Nanobody recognition of a bacterial molybdopterin adenylyltransferase

The nanobody covers a mixed surface of bacterial molybdopterin adenylyltransferase, where strands, helices and loops present hydrophobic side chains among charged ones.

Target sequence: MKYFVLTLSDKGFKGEREDISGKVIQELMNKINGKLVGYKILPDDEKLIENELNSLVKKDIDVILTTGGTGLTPRDVTPEATLKVIERRIYGMEIAMIVEALKHTPHGMLSRAIVGIANKTLIINLPGSPKAVKENLNVLLPAIPHAVEKIKGSNVECGK

Starting nanobody: EVQLVESGGGLVQPGGSLRLSCAASGFTFSTYTMAWYRQAPGKGRELVAGIYSDGLKHYADSVKGRFTISRDNAKNTLYLQMNSLRPEDTAVYYCAAFRLTIGTFTIRQHWGQGTLVTVSS

Structure prediction before any mutation:
């Protein structure tokens, strides 16, 4: 399956840096045979993020994973941009991430992450920190391949 | 060797205009994200505007509607049109080039030496 990583950060280009959260995403997606087809860093600008997501969902991309912009500050706008793009929301995946986050900190209940579908693309909001990315995405990994198949209209039955 | 050379800075009155240029060499210009940063005396560098290789633009809130970033890939040149200049726009303006390495998630950047813009009556 083909995936794209979209990092939301106003400070992503300060010196030569590694995007550790992006690397964690790649490590985890490799476990489910994910193929990275693109990567971009955008500032925390709602309209810019909305426009980019609308462009990406028209491409041959199965999964878009965002990292950053899901907190409580006024600059945290990734969920709002995502809500304007998705056609259907997957509350179960959001709940799974919150349940996992709560095992590590009560602050997990402050998450505003959105998971949804636009066109034939699954969009998953992840937190900004590498540790939180690992915790949140890891709980979703077992379900992502099946979700992508169902979104594409596959007739393969799961769980029978 | 990567080189970024800014020009077009100077002294201008409030409300005036300037156009900055950045001549680039030593890399494949069309594949890089380009940006303008500025640094006022005693302050840190701040992002003013950026333009991606696909032409997507973004601006700091403080300059939206007054500044326009553009690039000419045939001339390896980045531009910043600055209109309705204010005293708070006084700063050294830096051209920057960024390369994202998709497979390793690394960010490499190059900077010019800067050009001074002074907005004063």
């Amino acid at each position: 399956m083909k995936y794209f990583v979209l990092t939301l950060s106003d400070k992503g280009f300060k010196g030569e840096r590694e995007d550790i959260s992006g690397k964690v995403i790649q490590e985890l997606m490799n476990k489910i045979n994910g193929k990275l087809v693109g990567y971009k860093i955008l500032p925390d600008d709602e309209k810019l993020i909305e426009n980019e997501l609308n462009s990406l969902v028209k491409k041959d991309i199965d999964v878009i994973l965002t990292t950053g912009g899901t907190g409580l500050t006024p600059r945290d706008v990734t969920p709002e941009a995502t809500l304007k793009v998705i056609e259907r929301r997957i509350y179960g995946m959001e709940i799974a991430m919150i349940v996992e986050a709560l095992k590590h900190t009560p602050h997990g209940m402050l998450s505003r992450a959105i998971v949804g579908i636009a066109n034939k693309t699954l969009i998953i909001n992840l937190p900004g920190s590498p540790k939180a990315v690992k915790e949140n995405l890891n709980v979703l990994l077992p379900a992502i391949p099946h979700a992508v198949e169902k979104i594409k209209g596959s007739n393969v039955e799961c769980g029978k | 060797e990567v080189q970024l050379v800014e020009s077009g800075g100077g002294l201008v009155q409030p409300g005036g205009s300037l156009r900055l240029s950045c001549a680039a060499s030593g890399f494949t210009f069309s594949t890089y994200t380009m940006a303008w940063y500025r640094q006022a005396p005693g302050k840190g560098r701040e992002l003013v505007a950026g333009i991606y290789s696909d032409g997507l633009k973004h601006y700091a809130d403080s300059v939206k509607g007054r500044f326009t970033i553009s690039r000419d890939n045939a001339k390896n040149t980045l531009y910043l049109q600055m209109n309705s200049l204010r005293p708070e726009d006084t700063a050294v303006y830096y051209c920057a080039a960024f390369r994202l390495t998709i497979g390793t998630f690394t960010i490499r950047q190059h900077w010019g030496q800067g050009t001074l813009v002074t907005v004063s009556s």

All structures here are computed, and the effects on binding are estimates that no experiment has tested. Each chain is numbered sequentially, without an antibody numbering scheme. Every replacement is made in the current lead, the best binder design so far.

Trial 1. With F98W in place, the binder is predicted to hold the target more loosely. F98, in CDR3, rests against target F13, whereas the variant cannot be placed reliably. The larger indole may be hard to accommodate, and phenylalanine stays.

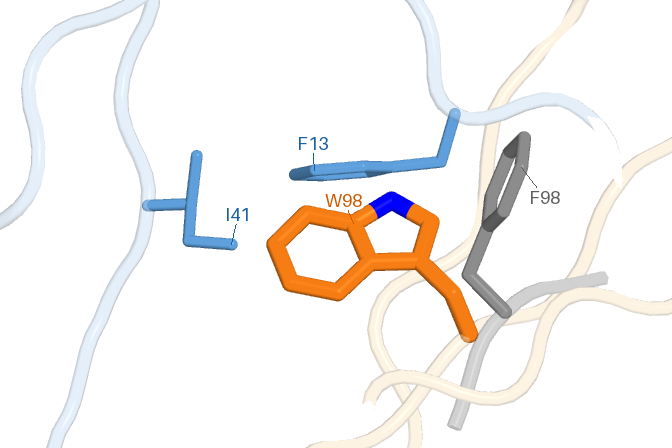
F98W beside target F13 and I41, with the old side chain gray, the new one orange and target residues blue. In every panel, a dashed line is a polar contact in that particular model; some don't hold up in repeat predictions, and the text doesn't count them.

Trial 2. Under H58Y/T104S, predicted affinity goes up. In CDR2, H58 lies against target P43 and L48; tyrosine keeps both and also reaches D45. Binder position 104 only grazes target K23 before and after. The longer aromatic side chain is a plausible explanation, though neither replacement is tested alone. Both enter the current lead.

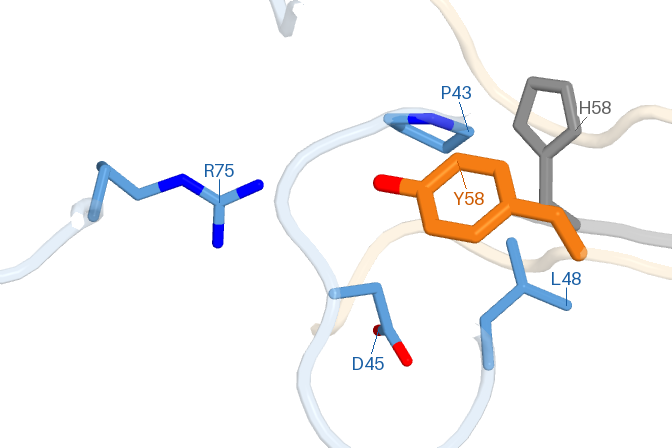
H58Y with target P43, D45 and L48.

Trial 3. Of the current lead and the I102P/G103P variant, the better predicted binder is the current lead. Proline at 102 keeps target L36 and Y39 but loses G38, while position 103 still just brushes target Q26. Binder F105 loses target V5, although binder I107 gains target E16. Consecutive prolines may constrain CDR3 too much, and the pair is dropped.

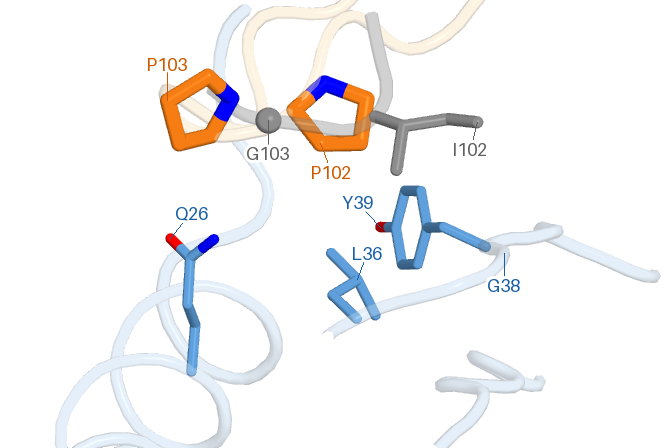
I102P/G103P with target Q26, L36, G38 and Y39.

Trial 4. Judged against the current lead, Q109T confers essentially no change in modeled binding. Glutamine touches target F13 and hydrogen-bonds to its backbone; threonine meets target G15 instead. Among other shifts, binder Y37 gains a hydrogen bond to that F13 backbone, perhaps compensating. Q109 is retained.

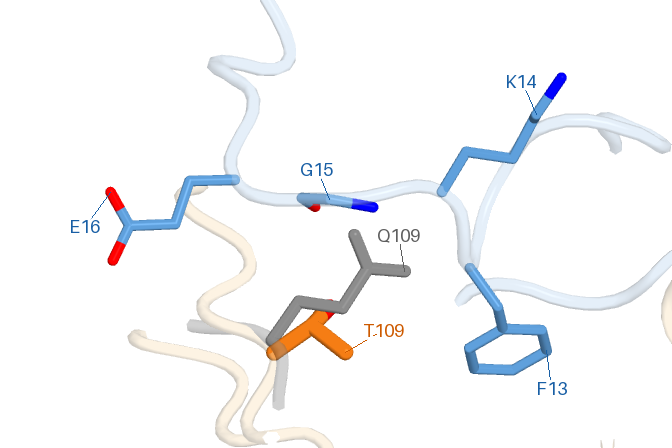
Q109T with target F13, K14, G15 and E16.

Trial 5. When T106P is introduced, the predicted complex is far weaker. T106 scarcely meets target R17 and E18, but its neighbors F105 and I107 form backbone hydrogen bonds with target D19 and R17. The variant has no dependable placement, possibly because proline distorts this paired stretch. Threonine stays.

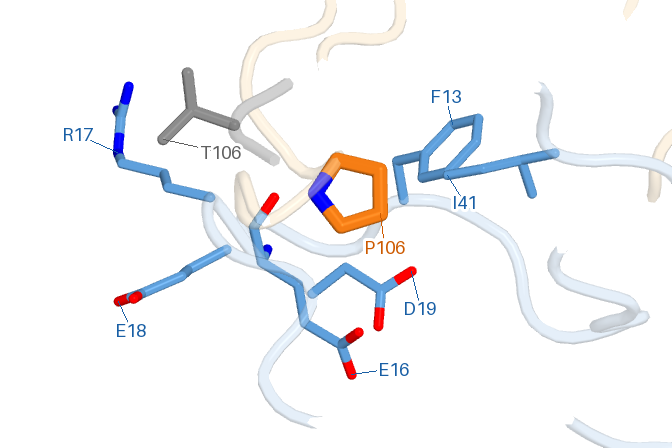
T106P laid onto the current lead's pose, near target R17, E18 and D19.

Trial 6. Y58S/T106I, compared with the current lead, produces much looser predicted binding and is discarded. Serine lacks the ring that covers target P43, D45 and L48, while isoleucine alters a position with little direct contact. Losing the ring is a plausible cost, but the variant's binding geometry is uncertain and the two effects cannot be separated.

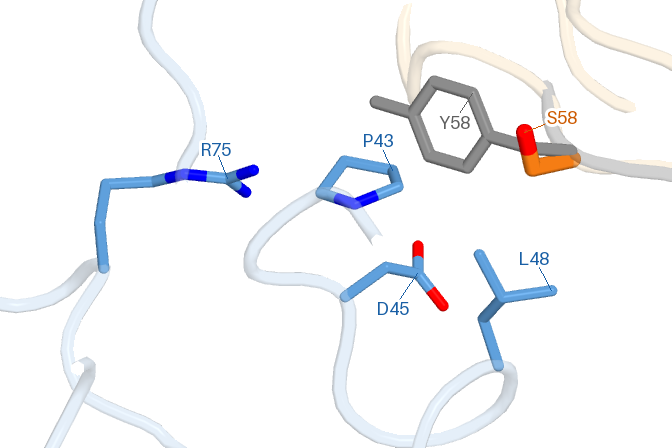
Y58S superimposed on the current lead's pose, with target P43, D45 and L48.

Trial 7. Once D54E/F105T is made, the binder is expected to hold far more loosely. Binder D54 forms a salt bridge with target K40, and binder F105 nestles among target V5, G22, K23, Q26, L36 and Y39. Glutamate keeps the charge with a longer reach, but threonine probably cannot fill the ring's space. No reliable arrangement emerges, and neither replacement is kept.

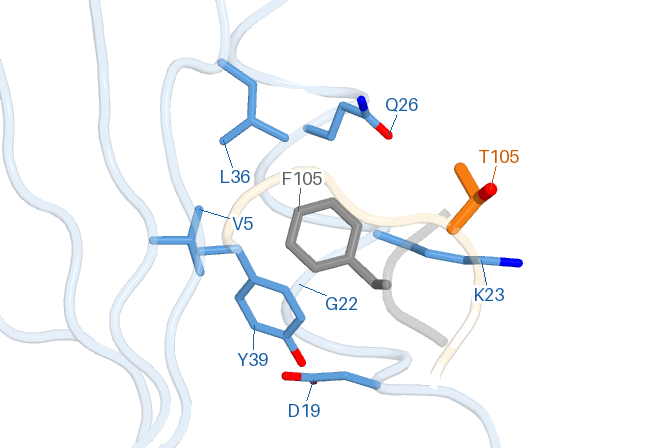
F105T laid onto the current lead's pose, among target V5, K23, Q26, L36 and Y39.

Trial 8. Under T106K, computed affinity holds steady. Lysine only skims target R17; elsewhere, binder Q109 gains a hydrogen bond to the backbone of target K14, and binder I102 loses target Y39. Tolerance of a long, charged side chain suggests that proline's difficulty here lies in the backbone. The current lead stands.

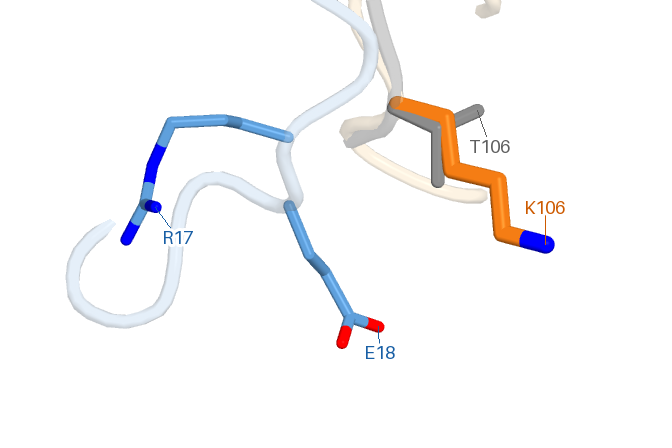
T106K beside target R17 and E18.

Trial 9. Between the current lead and F105N, the predictions favor the current lead by a wide margin. The variant cannot be positioned with confidence. This single replacement isolates position 105: a small polar amide apparently cannot substitute for a phenyl ring against target V5, L36 and Y39. Phenylalanine remains.

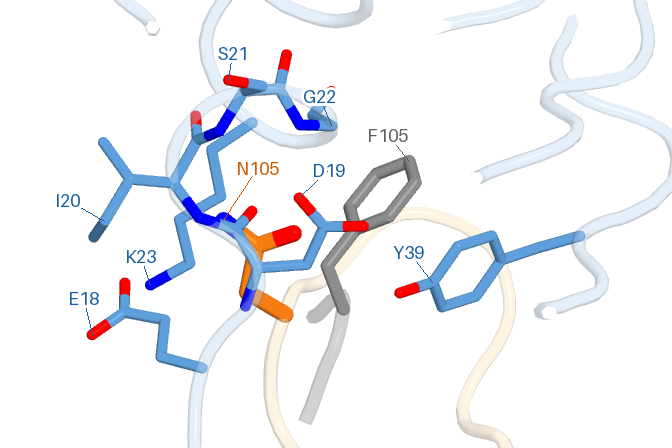
F105N overlaid on the current lead's pose, near target D19, G22, K23 and Y39.

Trial 10. Judged against the current lead, Y52E/F105L confers greatly diminished predicted binding. Binder Y52 lies along target K40 and L42 and hydrogen-bonds to the backbone of I41. Glutamate removes its ring and hydroxyl donor, while leucine at 105 remains hydrophobic but offers less surface. Either could matter, as the new contacts are uncertain. Both are set aside.

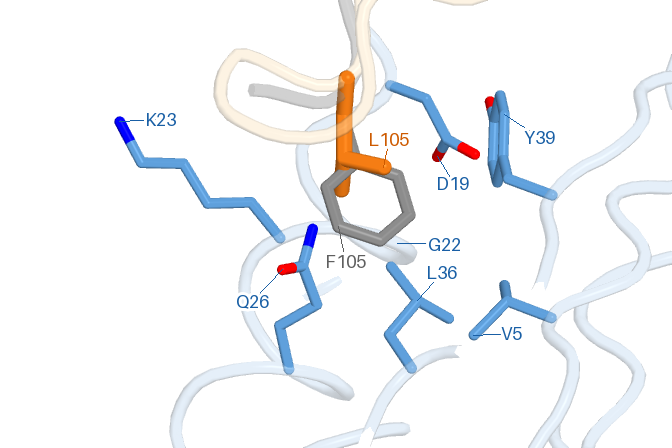
F105L among target V5, K23, Q26, L36 and Y39.

Trial 11. When R99L is introduced, the modeled complex is tighter. Neither side chain at this CDR3 position makes lasting contact with the target, yet binder T33 and Y52 gain target F13, and binder Y37 gains target K14. The effect is presumably indirect, perhaps through the way the loop settles. R99L joins the current lead.

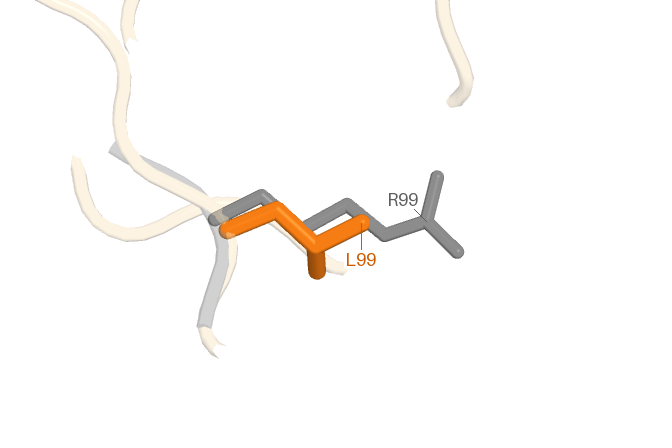
R99L, with no target residue near enough to be drawn.

Trial 12. I102P alone produces predicted binding about equivalent to that of the current lead. Proline keeps target Y39 and gives up L36 and G38 at little apparent cost. This points to G103P, or the proline pair, as the problem in trial 3, although the background now differs. Isoleucine stays.

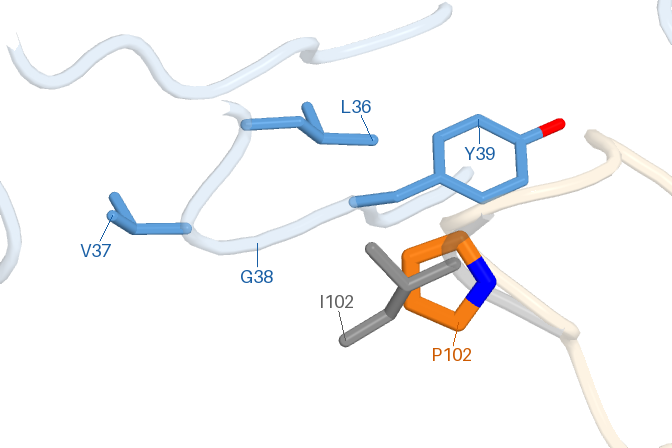
I102P with target L36, V37, G38 and Y39.

Trial 13. With F98I in place, the binder is predicted to bind much as before. Position 98 loses its contact with target F13, and binder Y37 loses target K14. The ring thus seems dispensable, and tryptophan's earlier penalty more likely reflects excess bulk. The current lead keeps F98.

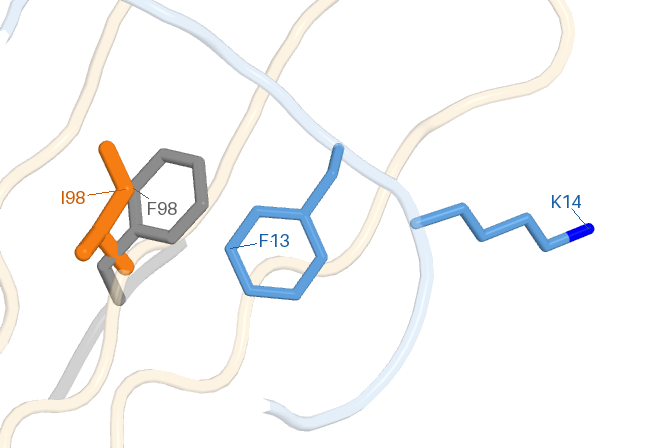
F98I near target F13 and K14.

Trial 14. Under D54F/L56W, predicted affinity falls steeply. Phenylalanine cannot preserve the salt bridge to target K40, and tryptophan adds bulk where leucine meets target L48. Lost charge pairing, crowding or both may be responsible, but no trustworthy model of the complex distinguishes them. The pair is dropped.

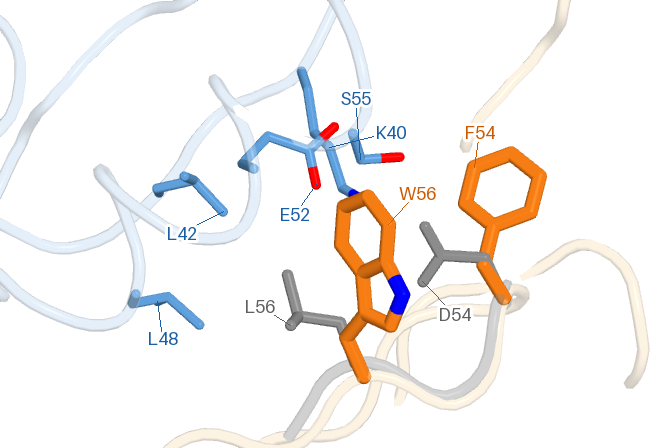
D54F/L56W laid onto the current lead's pose, with target K40, L42, L48 and E52.

Trial 15. Of the current lead and Y58N/I107V, the current lead is by far the better predicted binder and is retained. Asparagine keeps target P43 and L48 but loses D45. Valine preserves the backbone hydrogen bond to target R17 but no longer reaches F13 or I41. Thinner packing at either site could explain the decline.

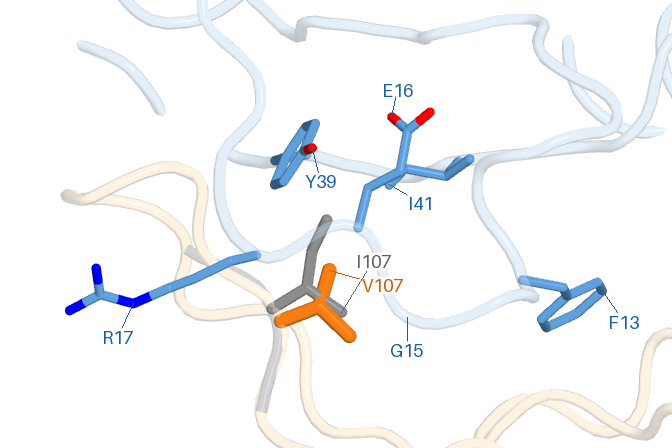
I107V with target F13, R17 and I41.

Trial 16. Judged against the current lead, K57I/L100A confers improved predicted binding. Position 57 remains at the fringe of target L48. Alanine at 100 keeps target Y39 and I41 while releasing F13 and K40. Binder L47 gains target P43, binder I102 gains target V37, and binder Q109 hydrogen-bonds to the backbone of target G15; binder Y37 and W111 lose target K14. A smaller residue may let the surfaces settle differently, but neither replacement can be credited alone. Both are kept.

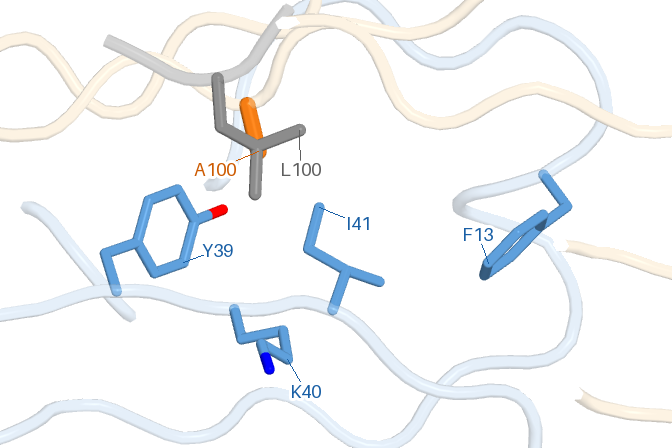
L100A with target F13, Y39, K40 and I41.

The best design overall carries K57I/H58Y/R99L/L100A/T104S. It is predicted to bind far better than the starting nanobody, and its interface is modeled with confidence.

Final sequence: EVQLVESGGGLVQPGGSLRLSCAASGFTFSTYTMAWYRQAPGKGRELVAGIYSDGLIYYADSVKGRFTISRDNAKNTLYLQMNSLRPEDTAVYYCAAFLATIGSFTIRQHWGQGTLVTVSS

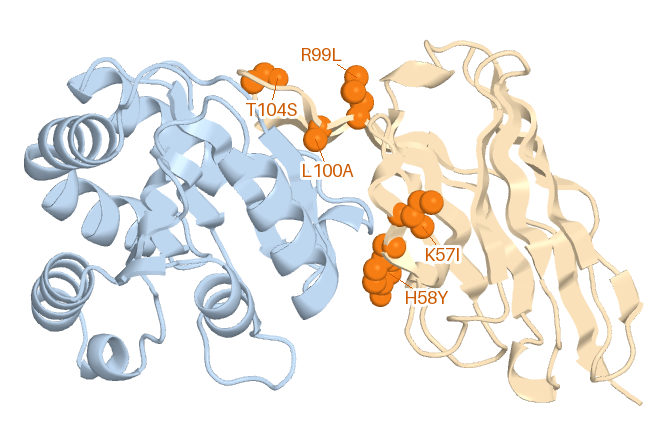
The final complex, with the target pale blue, the binder pale orange and side chains that differ from the start as orange spheres.

For this target, the predictions favor a CDR3 that sets F105 among target V5, L36 and Y39, keeps I107 against target I41, and pairs its backbone with target R17 and D19. In CDR2 they favor tyrosine at 52 along target K40 to L42, aspartate at 54 opposite K40, and leucine at 56 and tyrosine at 58 over target L48. Only F105 among these is tested alone; support for the others comes from paired replacements.

Around this core, the predictions favor leucine at binder position 99 and alanine at 100 together with isoleucine at 57, while 98, 102, 106 and 109 allow some variation. They argue against tryptophan at 98, proline at 106 or at both 102 and 103, paired bulky aromatics at 54 and 56, and a small polar side chain at 105.